Interviewer: The target is a DinB family protein from Acidobacteriota: MAADYFVCRLSAEILAAVGDRYSSAMNKTLRRLDSIHSKLVDTITPIEDSLFSRSPADEEWSIAEIVHHLYLVEERVIKELETELAKPPRSISFLRKFIPTSIVASRLLRVKAPKGVNPLNPPARAEIIANYAAVRLRLKELCSTHGGNRLKKVIFKHPFLGQIDGTATISFIGYHELRHYKQIREVIKKLGM

The starting minibinder is: RDPFRDLSDLFFEAWFAIRDSPNNSDERVEAVSAELRALLGENLGSEITVDEVEAILRKFGFE

A model of the two together, with the target as the first chain:
Amino acid sequence: MAADYFVCRLSAEILAAVGDRYSSAMNKTLRRLDSIHSKLVDTITPIEDSLFSRSPADEEWSIAEIVHHLYLVEERVIKELETELAKPPRSISFLRKFIPTSIVASRLLRVKAPKGVNPLNPPARAEIIANYAAVRLRLKELCSTHGGNRLKKVIFKHPFLGQIDGTATISFIGYHELRHYKQIREVIKKLGM
Amino acid sequence: RDPFRDLSDLFFEAWFAIRDSPNNSDERVEAVSAELRALLGENLGSEITVDEVEAILRKFGFE
Repeated sequence: MAADYFVCRLSAEILAAVGDRYSSAMNKTLRRLDSIHSKLVDTITPIEDSLFSRSPADEEWSIAEIVHHLYLVEERVIKELETELAKPPRSISFLRKFIPTSIVASRLLRVKAPKGVNPLNPPARAEIIANYAAVRLRLKELCSTHGGNRLKKVIFKHPFLGQIDGTATISFIGYHELRHYKQIREVIKKLGM
Repeated sequence: RDPFRDLSDLFFEAWFAIRDSPNNSDERVEAVSAELRALLGENLGSEITVDEVEAILRKFGFE
């Protein structure tokens, strides 16, 4: 009785510790993403259609274009992850970040707009908001289905960062959202909201 | 249109350009990576243009 109880308790503690480490790393990443996503959604939801679609200047995105861009990028990352998840896991190569996370989120390092994920002709406000919410739910379902350990065995070749794993690409969504959340705050200020 | 953006947009754009290329060998990706890192290091605190990034990608056949 006492020995069996002790062995069962120790095994449960080991399984909980393993599950916690695995779950904790992915849960921390997803909590960060959801915190940024919630702030962004709360900020844009009360904005009326006419202001939502208004560019603050000729060469600047409206809030509609910024949010549609966030959706397009996250949707594309999900598609890239799904493509690689349909393939066998790869051996982990250690990846190096050459650029600190704080620089990626900063407005101080500026680049002119690259071509690509261009939010031309965004849909109506209601569809933009629904798409942005739905794409986050898709990301969370993908993470729940596969788990962090499997996502670490997805390897991409990134021209700035070298080889990065799937969990790093998910973290990058959060940094990208934080950056564009700051941009939305600037647009709100320029439009006198 | 030339909207105001940041480095995180450039990271996604360059990544997607490489993913869209059928000829993205490790050697070509690393060569592009080395030049993009040099461009970024030379211009930290200033501007990097889309044309400069596209020129590097084109030099290595990613367009």

Designer: All structures and outcomes here are computed predictions, with no binding measured.

Interviewer: Does A14E/I18L favour or disfavour binding?

Designer: It is predicted to disfavour binding, so the starting design remains the parent, our running best. Binder Ala14 and Ile18, in the first helix, rest against target Phe160 and Pro159 respectively. The variant cannot be placed reliably. A charge may suit that nonpolar patch poorly, but either mutation could be responsible.

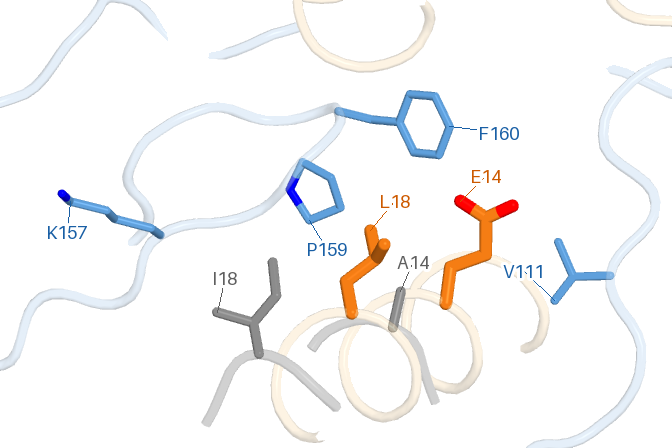
A14E/I18L near target Pro159 and Phe160, with old side chains gray, new ones orange and target residues blue. Here and below, any dashes link polar atoms that lie close in one sampled model; only those that persist from model to model count as bonds in the text.

Interviewer: Is N24Q/S33T better, worse or a tie?

Designer: A predicted tie, so the parent stays. Binder loop position 24 has no lasting contact either way. In the second helix, Thr33 still meets target Pro159 but lacks serine's hydrogen bond to its backbone, suggesting that bond is dispensable.

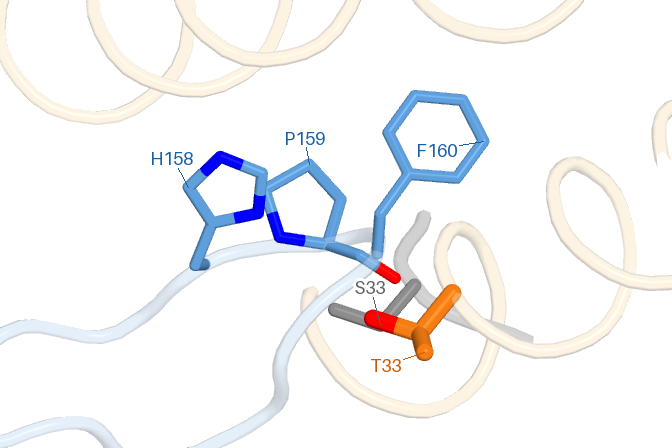
S33T beside target His158, Pro159 and Phe160.

Interviewer: Would you expect F4I/L44A to loosen the binder's hold?

Designer: No, the modelled hold is about the same, and neither is kept. Binder Phe4 lies against target Arg107 and Arg110, whereas isoleucine only grazes Glu60 and Gln183. Binder position 44, also in a loop, engages the target in neither form.

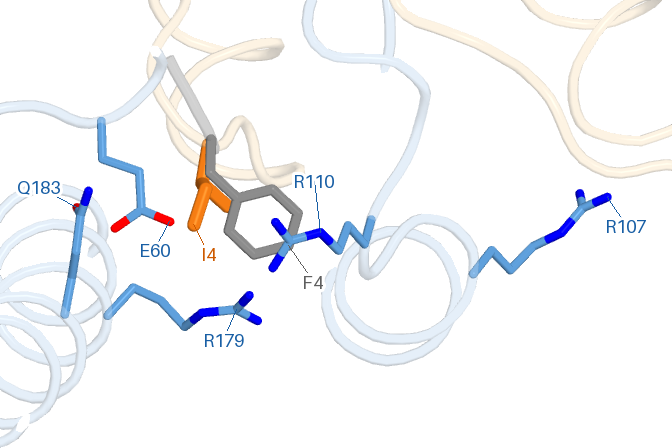
F4I with target Glu60, Arg107, Arg110 and Gln183.

Interviewer: Does L36F/E47T help or hinder binding?

Designer: Neither, by prediction, so the parent stands. Binder Phe36 covers target Pro159 and Phe160 as leucine does, and strand position 47 stays marginal. The binder shifts, trading contacts elsewhere without evident benefit.

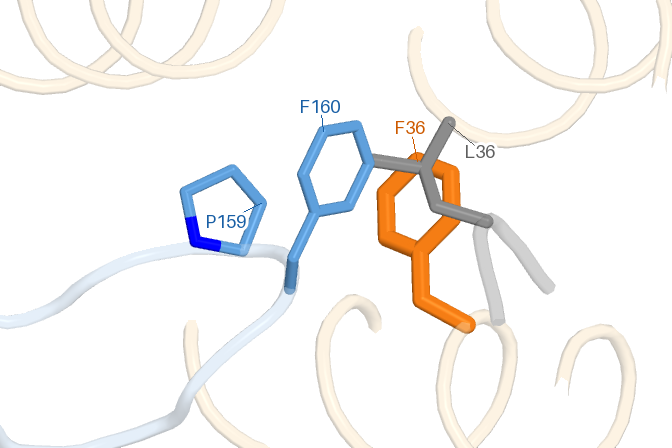
L36F beside target Pro159 and Phe160.

Interviewer: How would you tag L40Y/E54K?

Designer: A computed tie, and neither carries forward. Binder Tyr40 retains leucine's contact with target Ile99 and adds Leu109, but binder Phe11 loses target Val104 and Phe160. Position 54, in the binder's third helix, stays outside the interface.

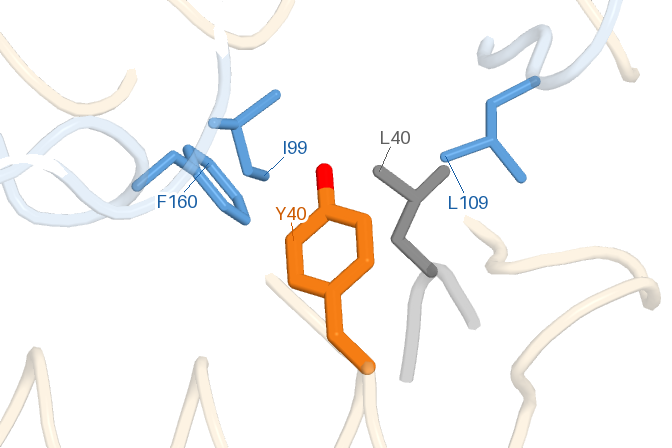
L40Y with target Ile99, Leu109 and Phe160.

Interviewer: Would R5F/L40A loosen the hold?

Designer: No, the expected hold is similar, and the parent remains. Binder Arg5 hydrogen-bonds to the target backbone at Val111, Ala113 and Pro114; in a shifted pose, phenylalanine instead leans on target Leu178, Arg179 and Lys182. Binder Ala40 gives up target Ile99. Gains and losses may cancel.

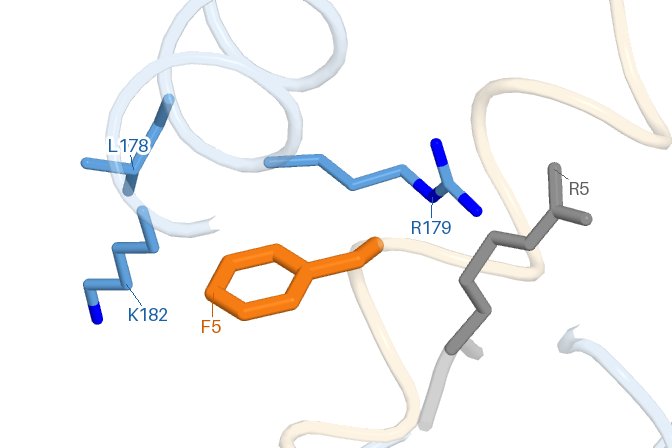
R5F near target Leu178, Arg179 and Lys182, with the old binder overlaid on the new pose.

Interviewer: Comment on whether L10F/W15V/N24R favours binding.

Designer: It disfavours binding in the prediction and is dropped. Binder Leu10 contacts target Val111, Pro114 and Phe160, while binder Trp15 spans target Val77, Phe156, His158 and Thr169. Position 24 starts without a stable contact. The variant has no dependable pose; losing the broad tryptophan ring is a plausible cause, though not isolated.

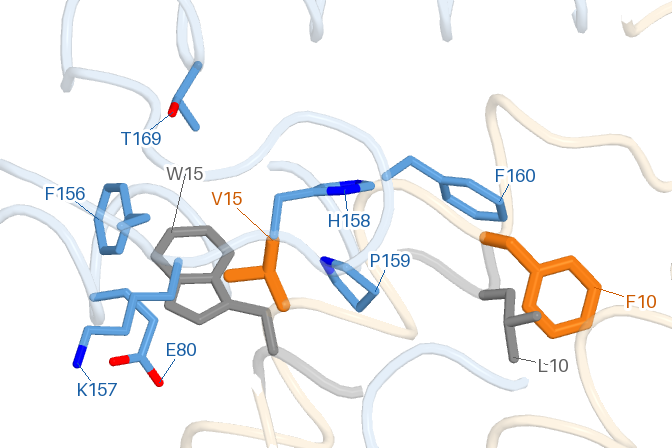
L10F/W15V with target Phe156, His158, Phe160 and Thr169.

Interviewer: Better, worse or tie for F4Y/L36K?

Designer: A predicted tie, leaving the parent in place, though the variant's placement is uncertain. I cannot tell what replaces binder Phe4's contacts with target Arg107 and Arg110, or binder Leu36's with target Pro159 and Phe160. The contacts don't explain this result.

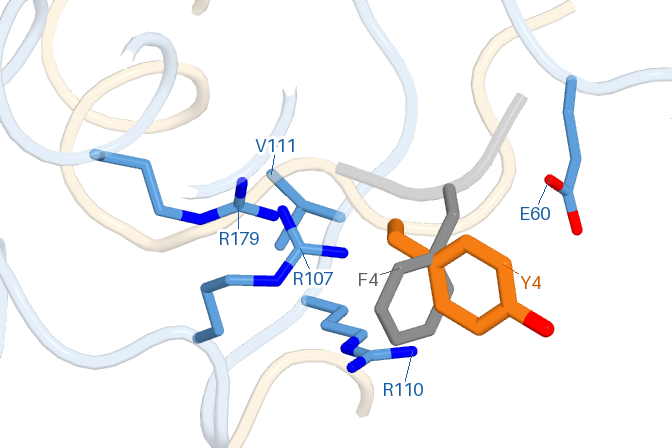
F4Y near target Glu60, Arg107 and Arg110.

Interviewer: Would you expect S46G/T49D to loosen the hold?

Designer: No, it is predicted to tighten it greatly, and this becomes the parent. Binder Ser46 only brushes target Leu109, whereas Gly46 makes a backbone hydrogen bond with target Arg110. Binder Gly45 and Ile48 gain backbone bonds to target Leu108 and Arg110 respectively, while position 49 still just skims target Lys112. Glycine's flexibility may let the loop pair like a strand, although the mutations aren't tested separately.

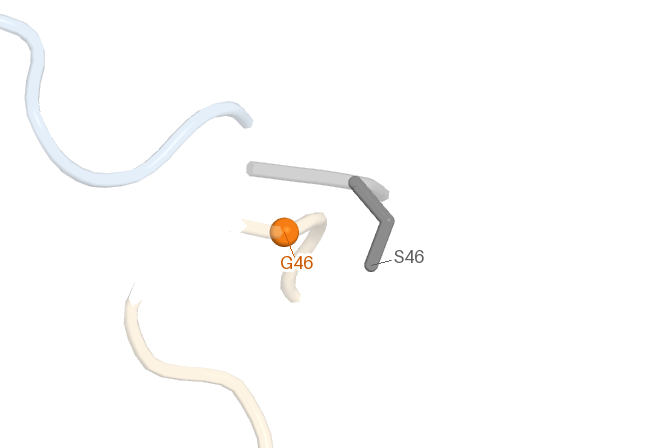
S46G, with no target residue close enough to draw.

Interviewer: Does P3S/F4D/I48L favour or disfavour binding?

Designer: It favours predicted binding, and all three join the parent. Binder position 3 stays peripheral. Phe4, by now against target Glu59, Ala113 and Val117, becomes an aspartate retaining only Val117. Binder Leu48 preserves the strand's backbone bonds and reaches target Phe160 as well as Leu109. That packing may help, but it doesn't persist in later models.

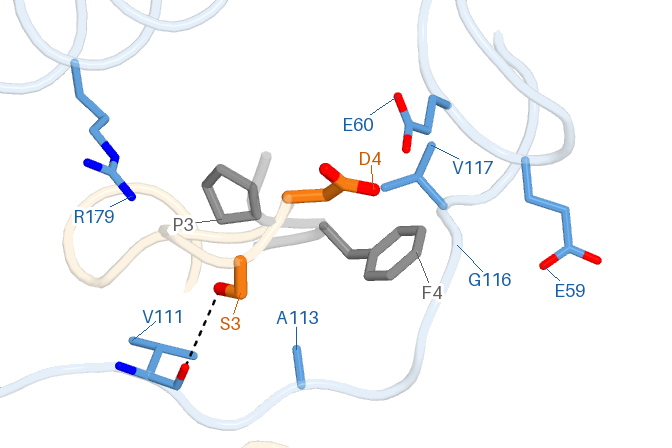
P3S/F4D with target Glu59, Ala113, Val117 and Arg179.

Interviewer: Which tag fits W15L/F16Y?

Designer: Far worse, as modelled, so it is discarded. Binder Trp15 fits among target Glu80, Phe156, His158, Pro159 and Thr169, and binder Phe16 lies against target Arg76. No trustworthy pose emerges afterwards. As in the W15V round, a smaller side chain probably underfills the site, though tyrosine may contribute.

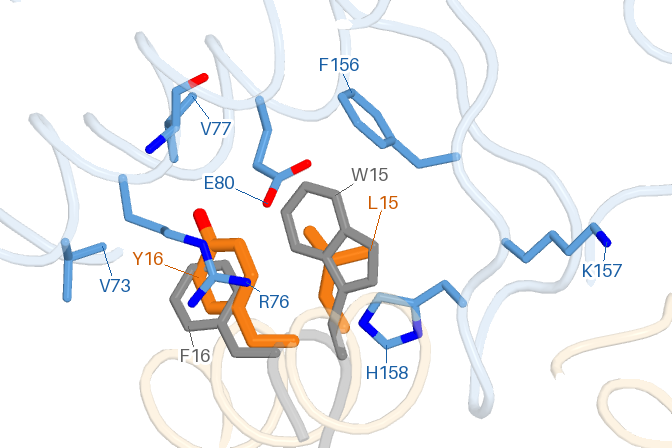
W15L/F16Y with target Arg76, Glu80, Phe156 and His158.

Interviewer: Would D6T/L10V weaken the hold?

Designer: No, the computed hold tightens, making this the parent. Binder Thr6 stays against target Arg179, without aspartate's salt bridge. Binder Leu10 has no consistent contact by this stage, whereas Val10 meets target Val111 and Phe160. The compact hydrophobic residue may fit better, though either mutation could supply the gain.

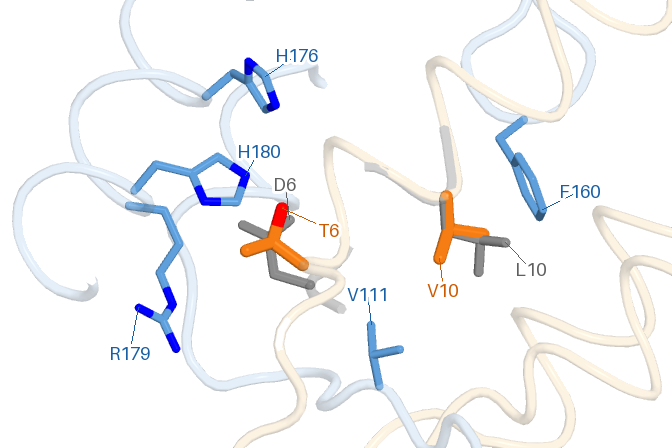
D6T/L10V with target Val111, Phe160 and Arg179.

Interviewer: Does D2H/R5L/N43K help or hinder binding?

Designer: Neither is predicted, so the parent stays. Binder His2 removes a negative charge near target Glu186, and binder Leu5 exchanges arginine's now faint contacts for target Trp61. Binder position 43 still hardly reaches target Leu109. These changes seem peripheral.

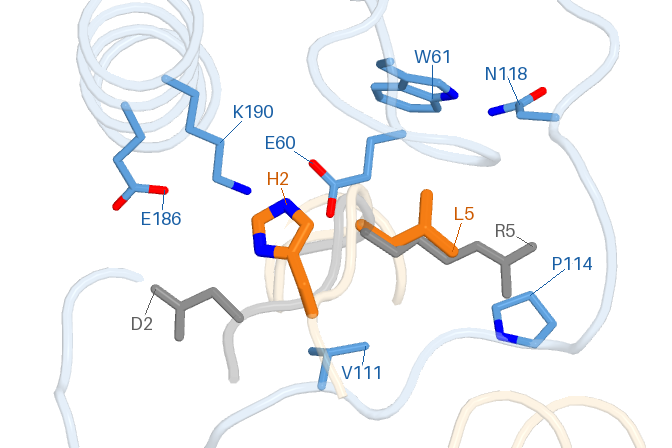
D2H/R5L near target Glu60, Trp61 and Glu186.

Interviewer: Is T6W/L36W better, worse or a tie?

Designer: Much worse in the prediction, and neither is kept. Binder Trp6 still touches target Arg179. Binder Trp36 hydrogen-bonds to target Phe160's backbone but loses Pro159. The pose moves, and binder Trp15 also loses that proline, suggesting the added bulk displaces the central packing.

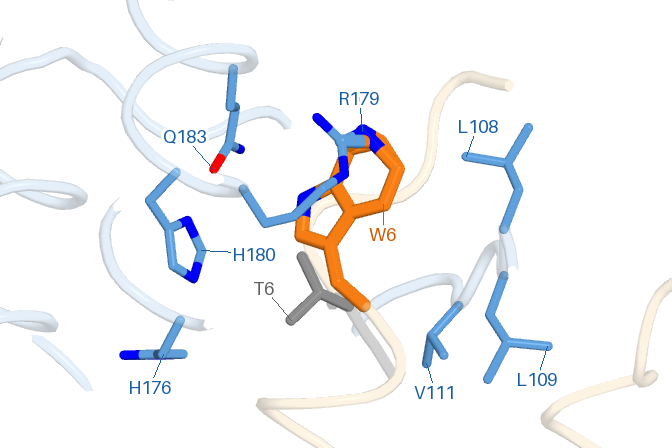
T6W among target Leu109, His176, Arg179 and Gln183.

Interviewer: Would D2H/S8A loosen the hold?

Designer: No, the predicted hold is essentially unchanged, and the parent stands. Binder Ala8 meets target Val104, Phe172 and His176 just as serine does, so the hydroxyl looks unnecessary. Binder His2 again removes the like charge near target Glu186, without forming a lasting contact.

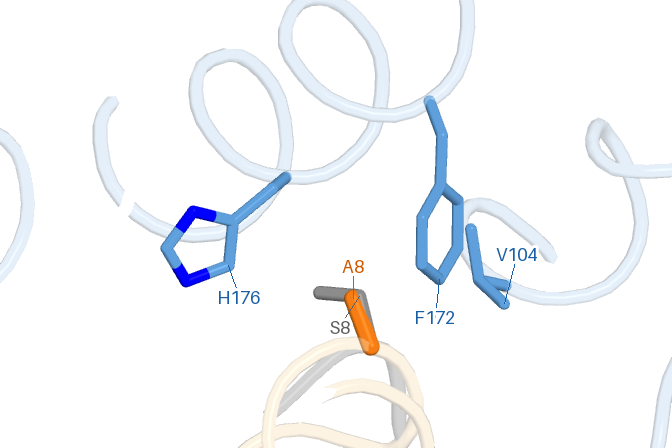
S8A beside target Val104, Phe172 and His176.

Interviewer: Does L7F/G45V favour or disfavour binding?

Designer: It strongly disfavours modelled binding and is dropped. Binder Leu7 nestles among target Val104, Leu109 and Val111; phenylalanine keeps only Leu109. Binder Val45 loses glycine's backbone bond to target Leu108. A poorly fitting ring, a stiffer loop or both could explain it.

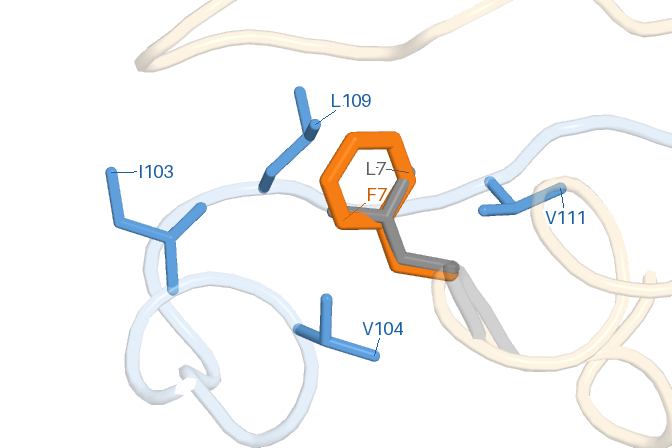
L7F with target Val104, Leu109 and Val111.

Interviewer: How would you tag F16W/L48Q?

Designer: Far worse by prediction, so the parent stays. In a shifted pose, binder Trp16 extends beyond target Arg76 to Val73, Val77, Pro114 and Val117. However, binder Gln48 loses leucine's packing against target Leu109 and its backbone bonds with Arg110 and Lys112. Extra helix contacts apparently cannot replace the strand pairing.

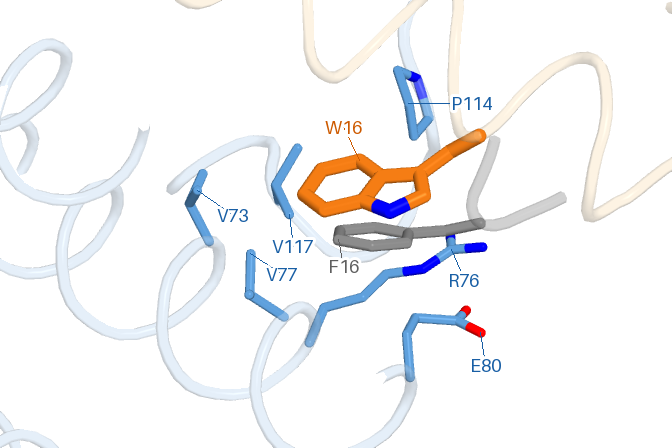
F16W with target Val73, Arg76, Val77, Pro114 and Val117.

Interviewer: Which design comes out best overall?

Designer: The one carrying P3S/F4D/D6T/L10V/S46G/I48L/T49D, predicted to be far better than the start, with a confidently modelled interface: RDSDRTLSDVFFEAWFAIRDSPNNSDERVEAVSAELRALLGENLGGELDVDEVEAILRKFGFE

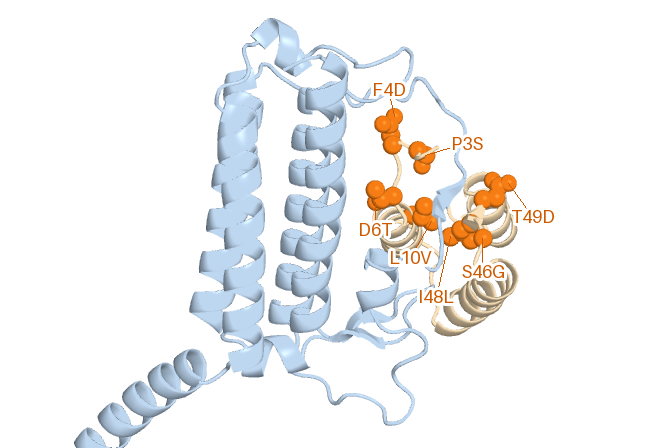
The whole final complex, target pale blue and binder pale orange, with side chains that differ from the start as orange spheres.

Interviewer: What does this target want from a binder?

Designer: The predictions favour a first helix with an aromatic centre: binder Phe11 against target His158, Phe160 and Phe172, Phe12 against target Val73 and Val77, and Trp15 against target Phe156 and Pro159. Aliphatic Leu7 and Val10 cover target Val111. Around these, binder Asp9 hydrogen-bonds to target His69, His176 and His180, Arg19 pairs with target Glu80 and Glu84, and Asp20 with target Arg76. Those charged binder residues, Phe11 and Phe12 are never varied, so their importance is inferred from contacts.

The predictions also favour backbone pairing along target Leu108 to Lys112, using flexible binder Gly45 and Gly46 and hydrophobic Leu48. They argue against shrinking Trp15, enlarging Leu7 or Gly45, charging Ala14, making position 48 polar, or placing tryptophans at 6 and 36, although each warning comes from mutations made in combination.